Aliphatic side chains that favor burial lay beside charged and polar ones that are costly to strip of water, and a binder to this site had to accommodate both. The site comprised helices, a strand and the C-terminal tail of an unannotated protein from a freshwater metagenome, possibly one domain of a longer chain.

The target sequence was: MATVRLRRGAQEDVAKADGSQLSAIANGLKKLQVSPDLRGEALGDNLAGYRKLVLGCRKLRIVYKYDPLEDLVIVIAIGRRRDEEVYKLALSRISDDSADSLGDI

The starting binder, a nanobody, was: EVQLQESGGGLVQAGGSLRLSCAASGRTSSINIIGWFRQAPGKEREFVAEINLRVGLTYYADSVKGRFTISRDNAKNTVYLQMNSLKPEDTAVYYCAATLKSDLDIAYWGQGTQVTVSS

Structure prediction before any mutation:
């Protein structure tokens, strides 16, 4: 199963999510552990190399990249599709190397 | 304020198993991530495993992947570290640690529990 890591921005997106959104997000993150390169849809343009997963509520998206060499999924943004919000967040974050969790010393 | 108390440490032979517990008390609703660190004599404290309490996502150091499992008890404010296939190199004091929802920095540490793995 692939390792799934949330970058700092995605950790913040999870922290602000309400209870109904958290269930959908948790399920989506679990799905990305299996065949993440076959799930979701590839993004283009300024987000080439990234993918999106539409969550069960259909209003939320997970934007991620899969590194097959490390079998690693990096989640950079979780948010709504409305007004391209989640894609704008993802674009603003793609160069961020900040620590995301206890394991990112 | 949050308090963390580790338990379950002890002496075990190589190849054996132990389960550590990290019991949280106080303002536990403010906790975001609980994790485990360890420190062997003469070495720096190193990361072992973590669990995000909001979404259940887990992450492991490479040295313990496949042998250790972090989990939580939703009915209790307790996180577990199941340690299988223990090696002498796993001998250390094990600490649990917590971050708050507002910050990814570690805000609280437990006092530690000794794990000793004999050959």
């Amino acid at each position: 199963m692939a390792t799934v890591r949330l970058r700092r921005g995605a950790q913040e997106d999870v922290a602000k999510a309400d209870g109904s959104q958290l269930s959908a997000i948790a399920n989506g993150l679990k799905k990305l552990q299996v065949s993440p390169d076959l799930r979701g849809e590839a993004l283009g343009d300024n987000l080439a190399g990234y993918r999106k997963l539409v969550l069960g509520c259909r209003k939320l998206r997970i934007v991620y990249k899969y590194d097959p060499l490390e079998d690693l999924v990096i989640v950079i943004a979780i948010g709504r599709r409305r007004d391209e919000e989640v894609y704008k967040l993802a674009l603003s974050r793609i160069s961020d190397d900040s620590a995301d969790s206890l394991g990112d010393i | 304020e949050v308090q963390l108390q580790e338990s379950g440490g002890g002496l075990v032979q190589a190849g054996g198993s132990l389960r550590l517990s990290c019991a949280a008390s106080g303002r536990t609703s403010s906790i975001n991530i609980i994790g485990w660190f360890r420190q062997a004599p003469g070495k720096e404290r190193e990361f072992v495993a973590e669990i995000n309490l909001r979404v259940g996502l887990t992450y492991y150091a490479d040295s313990v992947k496949g042998r250790f499992t972090i989990s939580r008890d939703n009915a209790k404010n307790t996180v577990y570290l199941q340690m299988n296939s223990l090696k002498p190199e796993d001998t250390a004091v094990y600490y649990c640690a917590a971050t708050l929802k507002s910050d990814l920095d570690i805000a609280y540490w437990g006092q530690g529990t000794q794990v000793t793995v004999s050959s």

Residues were numbered sequentially along each chain, without an antibody scheme. All structures and binding effects were computed rather than measured, and may be mistaken. Each variant was made from, and compared with, the best design so far, called the incumbent.

The first variant combined R54A in CDR2 with D105G in CDR3. R54 had hydrogen-bonded to the backbone of target V14, A15 and A17 and reached L22, whereas D105 had no steady partner. Predicted affinity rose, and both edits were kept. A54 still met target L22, G105 grazed target I105, and binder K101 settled against target A15. The arginine's hydrogen bonds were evidently dispensable, although neither edit could be credited alone.

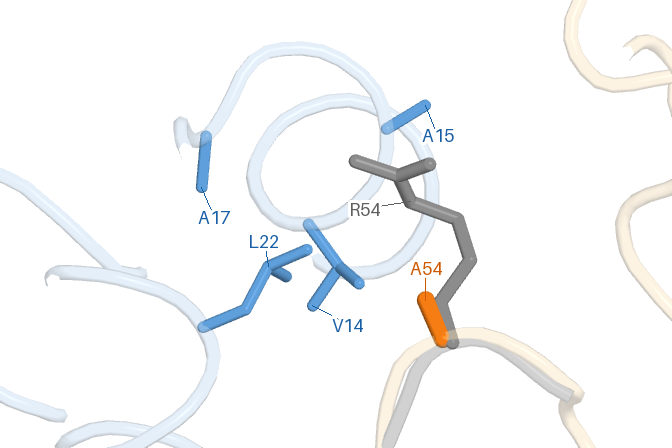
R54A is shown with the old side chain in gray, the new one in orange, and target V14, A15, A17 and L22 in blue. The close-ups each come from a single predicted structure, whose polar contacts are dashed; some don't hold up in repeat predictions, and the text doesn't count them.

N32L replaced a CDR1 asparagine that had only brushed target Q11. The variant ranked better and became the incumbent. L32 rested against target A15, suggesting that a nonpolar side chain covered this helical methyl group better than an amide did.

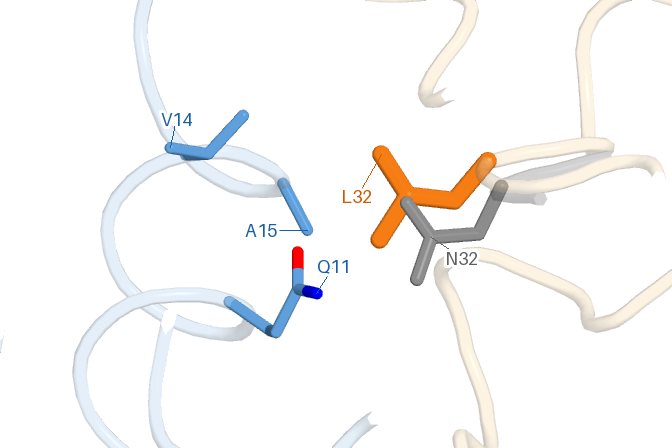
N32L is shown with target Q11, V14 and A15.

N52I, V55I and G105S came together. N52 had hydrogen-bonded to target Q11, V55 had lain against target V14, I25, A26 and L29, and G105 had skimmed target R8. The predicted effect was positive, and all three were carried forward. I52 lightly touched target L6 and V14, I55 retained V14 and A26, and S105 stayed peripheral. Binder L32 gained target Q11, while binder L57 lost target L6. These contacts did not readily explain the gain.

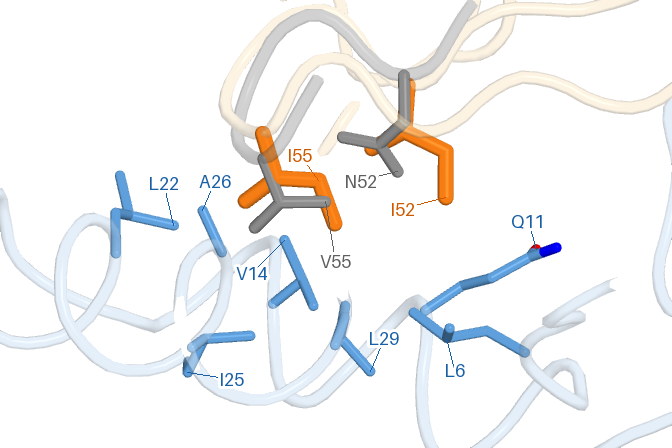
V55I and N52I are shown with target L6, Q11, V14, L22, I25, A26 and L29.

I55V and K101I altered the residues touching target V14 and A26 and target A15, respectively. This variant ranked far worse, and the model could not place it reliably. Because valine had served at position 55 in earlier designs, suspicion fell on the loss of the lysine, though the pairing left this unproven.

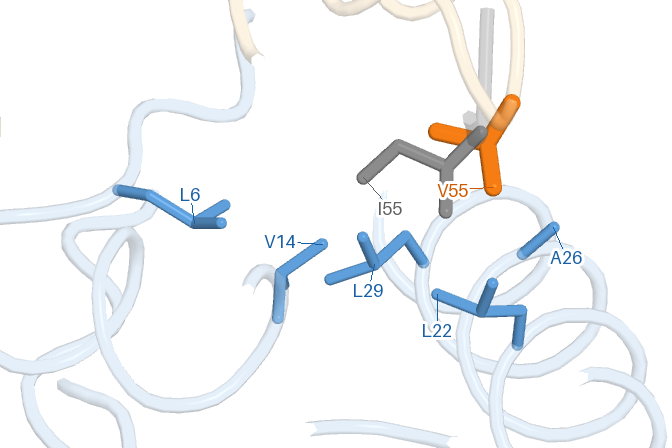
I55V is laid onto the incumbent's pose beside target L6, V14, L22, A26 and L29.

L57W enlarged a CDR2 residue that sat against V4 of the target strand. Predicted affinity fell sharply. W57 hydrogen-bonded to the V4 backbone and reached target L29, K30 and Q33, while binder I55 gained target L22. The added contacts did not account for the loss; possibly the indole could be accommodated only with strain.

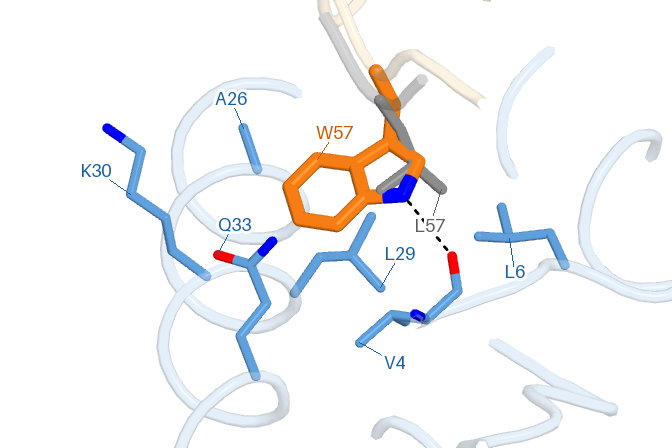
L57W is shown with target V4, L6, A26, L29, K30 and Q33.

In CDR3, L104N changed a leucine lying across target R8, Q11 and E12. The ranking was essentially unchanged, and the incumbent stayed. N104 kept only R8, but binder F47 and E50 met target L102, and binder Y59 met target S101. Gains along the tail may have offset losses on the helix.

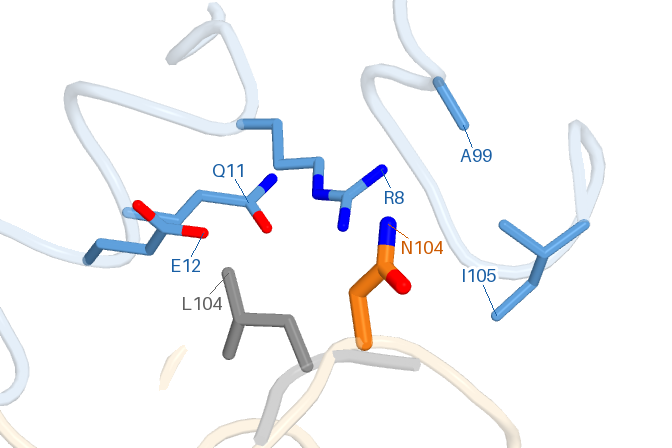
L104N is shown with target R8, Q11, E12, A99 and I105.

The next variant joined I33E, L104G and A107N. Binder I33 and A107 had contacted L102 and I105 of the target tail, respectively, and L104 had covered target R8, Q11 and E12. By the model, it was far less likely to bind, and no dependable complex emerged. Removing so much nonpolar surface at once was a plausible cause, but the individual effects could not be separated.

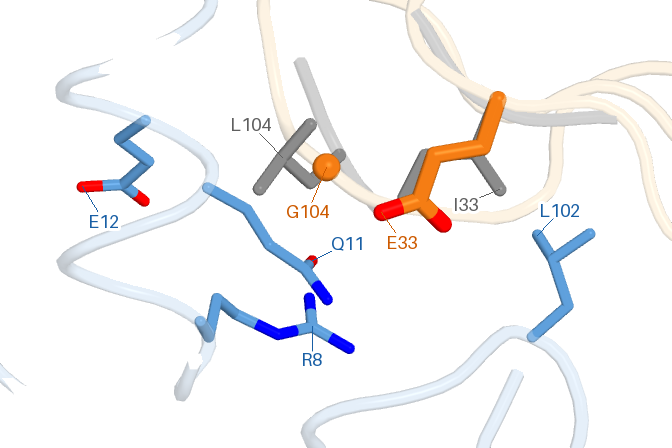
L104G and I33E are laid onto the incumbent's pose beside target R8, Q11, E12 and L102.

I33K alone changed the CDR1 isoleucine that leaned on target L102. Predicted affinity rose, and the lysine was retained. K33 hydrogen-bonded to target Q11, and binder L57 regained target L6. The long, flexible donor probably supplied a polar partner that Q11 had lacked since the replacement of binder N52.

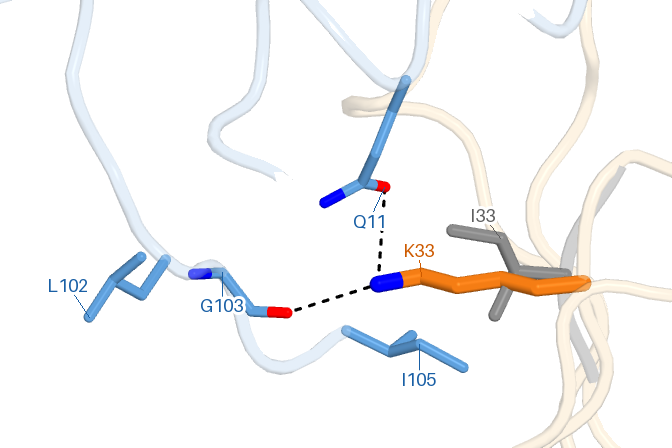
I33K is shown with target Q11, L102, G103 and I105.

G35W, I55W and K101F introduced three aromatic residues. G35 had been in marginal contact with target I105, I55 had rested on target V14 and A26, and K101 on target A15. The predicted effect was strongly negative, with no trustworthy binding geometry. Crowding seemed likely, although the missing lysine could also have mattered.

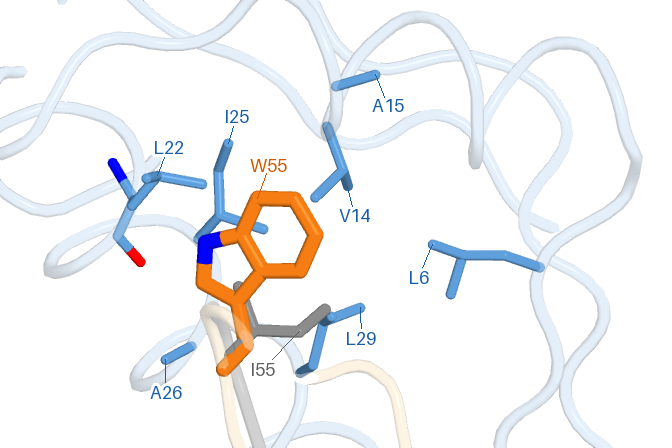
I55W is laid onto the incumbent's pose among target residues including V14, L22, A26 and L29.

Y59W and A97Y edited a CDR2 tyrosine lying on target T3 and R5 and a CDR3 alanine against target I105. The variant ranked worse. W59 preserved the strand contacts, whereas Y97 scarcely reached I105. A ring may have fitted poorly where a methyl group had sufficed, but a cost from W59 could not be excluded.

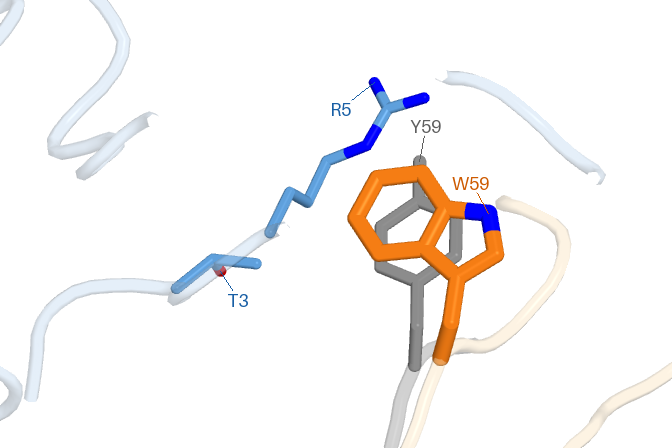
Y59W is shown with target T3 and R5.

K101S shortened the CDR3 lysine that lay against target A15. Predicted affinity fell steeply. The serine hardly touched A15, and binder L32 lost target Q11. The lysine's long chain, and perhaps its charge, appeared to help seat the loops on this helix, consistent with the earlier losses in variants carrying K101I or K101F.

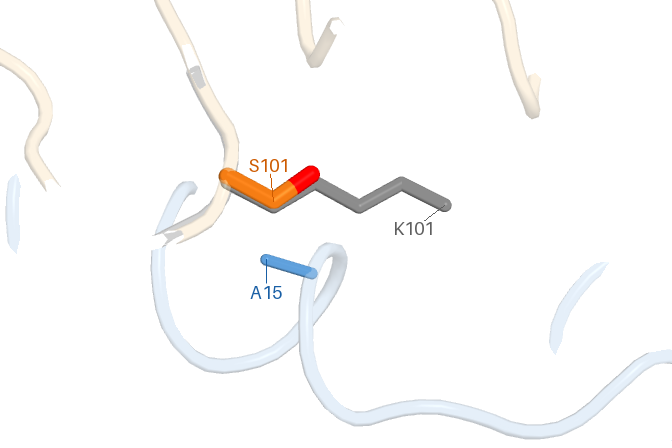
K101S is shown with target A15.

K33P, I52L and S105Q were then combined. K33 had hydrogen-bonded to target Q11, I52 had made glancing contact with target L6, Q11 and V14, and S105 with target R8. The variant ranked far worse and could not be positioned with confidence. Proline cannot donate the lysine's hydrogen bond and may have distorted CDR1, though the other edits could have contributed.

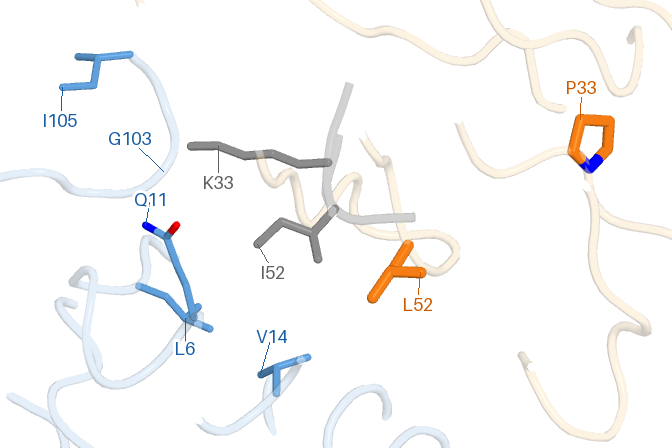
I52L and K33P are overlaid near target L6, Q11, V14, G103 and I105.

E50T replaced a CDR2 glutamate that only just reached target R5. The model judged binding far less likely and gave no reliable arrangement of the chains. So light a contact hardly explained the loss, but attraction to the arginine, or support for the binder's own loops, might have been involved.

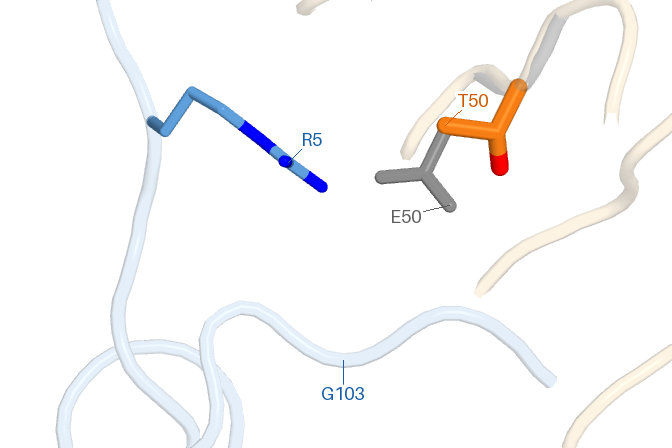
E50T is laid onto the incumbent's pose beside target R5 and G103.

E50I and I55S changed the same glutamate near target R5 together with the isoleucine on target V14 and A26. The predicted effect was large and negative, and the binding mode was left unresolved. Loss of the charge may have been enough, and serine would also be expected to suit the aliphatic patch poorly.

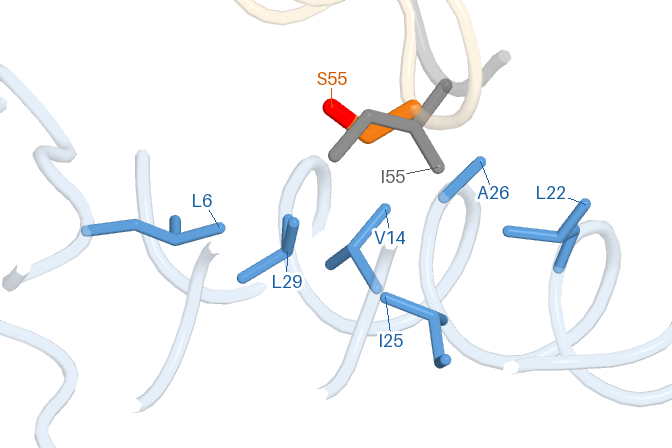
I55S is laid onto the incumbent's pose beside target L6, V14, L22, I25, A26 and L29.

L104Y put an aromatic ring in place of the leucine spanning target R8, Q11 and E12. It ranked far worse. Y104 kept those partners and added a hydrogen bond to the E12 backbone, so the contacts offered no explanation. Since asparagine had been tolerated, bulk was a likelier cause than polarity.

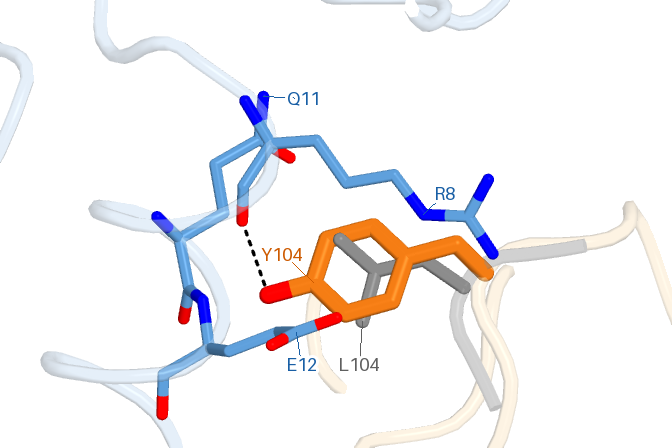
L104Y is shown with target R8, Q11 and E12.

E50L exchanged the glutamate beside target R5 for a nonpolar residue of similar size. Predicted affinity fell greatly. L50 made only faint contact with target I105. Every variant lacking E50 had fared much worse, which suggested that the carboxylate itself mattered.

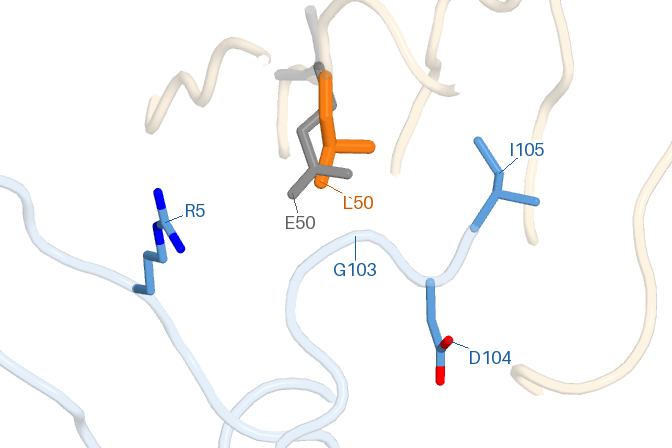
E50L is shown with target R5, G103, D104 and I105.

The best design overall was therefore the incumbent established by I33K, which differed from the start by N32L, I33K, N52I, R54A, V55I and D105S. It ranked far better than the starting nanobody, and its interface was predicted with confidence.

Its sequence was: EVQLQESGGGLVQAGGSLRLSCAASGRTSSILKIGWFRQAPGKEREFVAEIILAIGLTYYADSVKGRFTISRDNAKNTVYLQMNSLKPEDTAVYYCAATLKSDLSIAYWGQGTQVTVSS

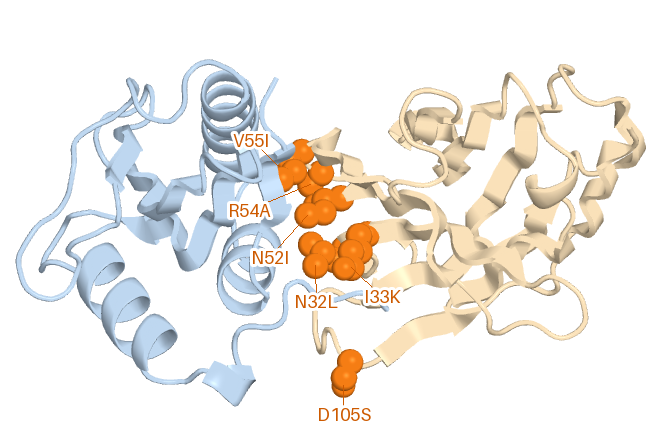
The whole final complex is shown with the target in pale blue, the binder in pale orange, and side chains that differ from the start as orange spheres.

Taken together, the predictions favored a binder that covered the target helix from R8 to A15 with a leucine at position 32, a lysine at 33 donating a hydrogen bond to Q11, a lysine at 101, and a medium-sized residue such as leucine at 104. Compact aliphatic side chains at binder positions 54 and 55 suited the patch formed by target V14, L22 and A26, although these were only ever edited in combination with other positions. Binder L57 and Y59 lay along the target strand, while F37, A97 and W109 held the target's terminal I105. Glutamate was preferred at binder position 50 despite its scant contact. The predictions disfavored replacing E50 or K101 and placing large aromatics at 57 or 104, even when these added hydrogen bonds. Less certainly, they disfavored aromatics at 35, 55 or 97, and glutamate or proline at 33.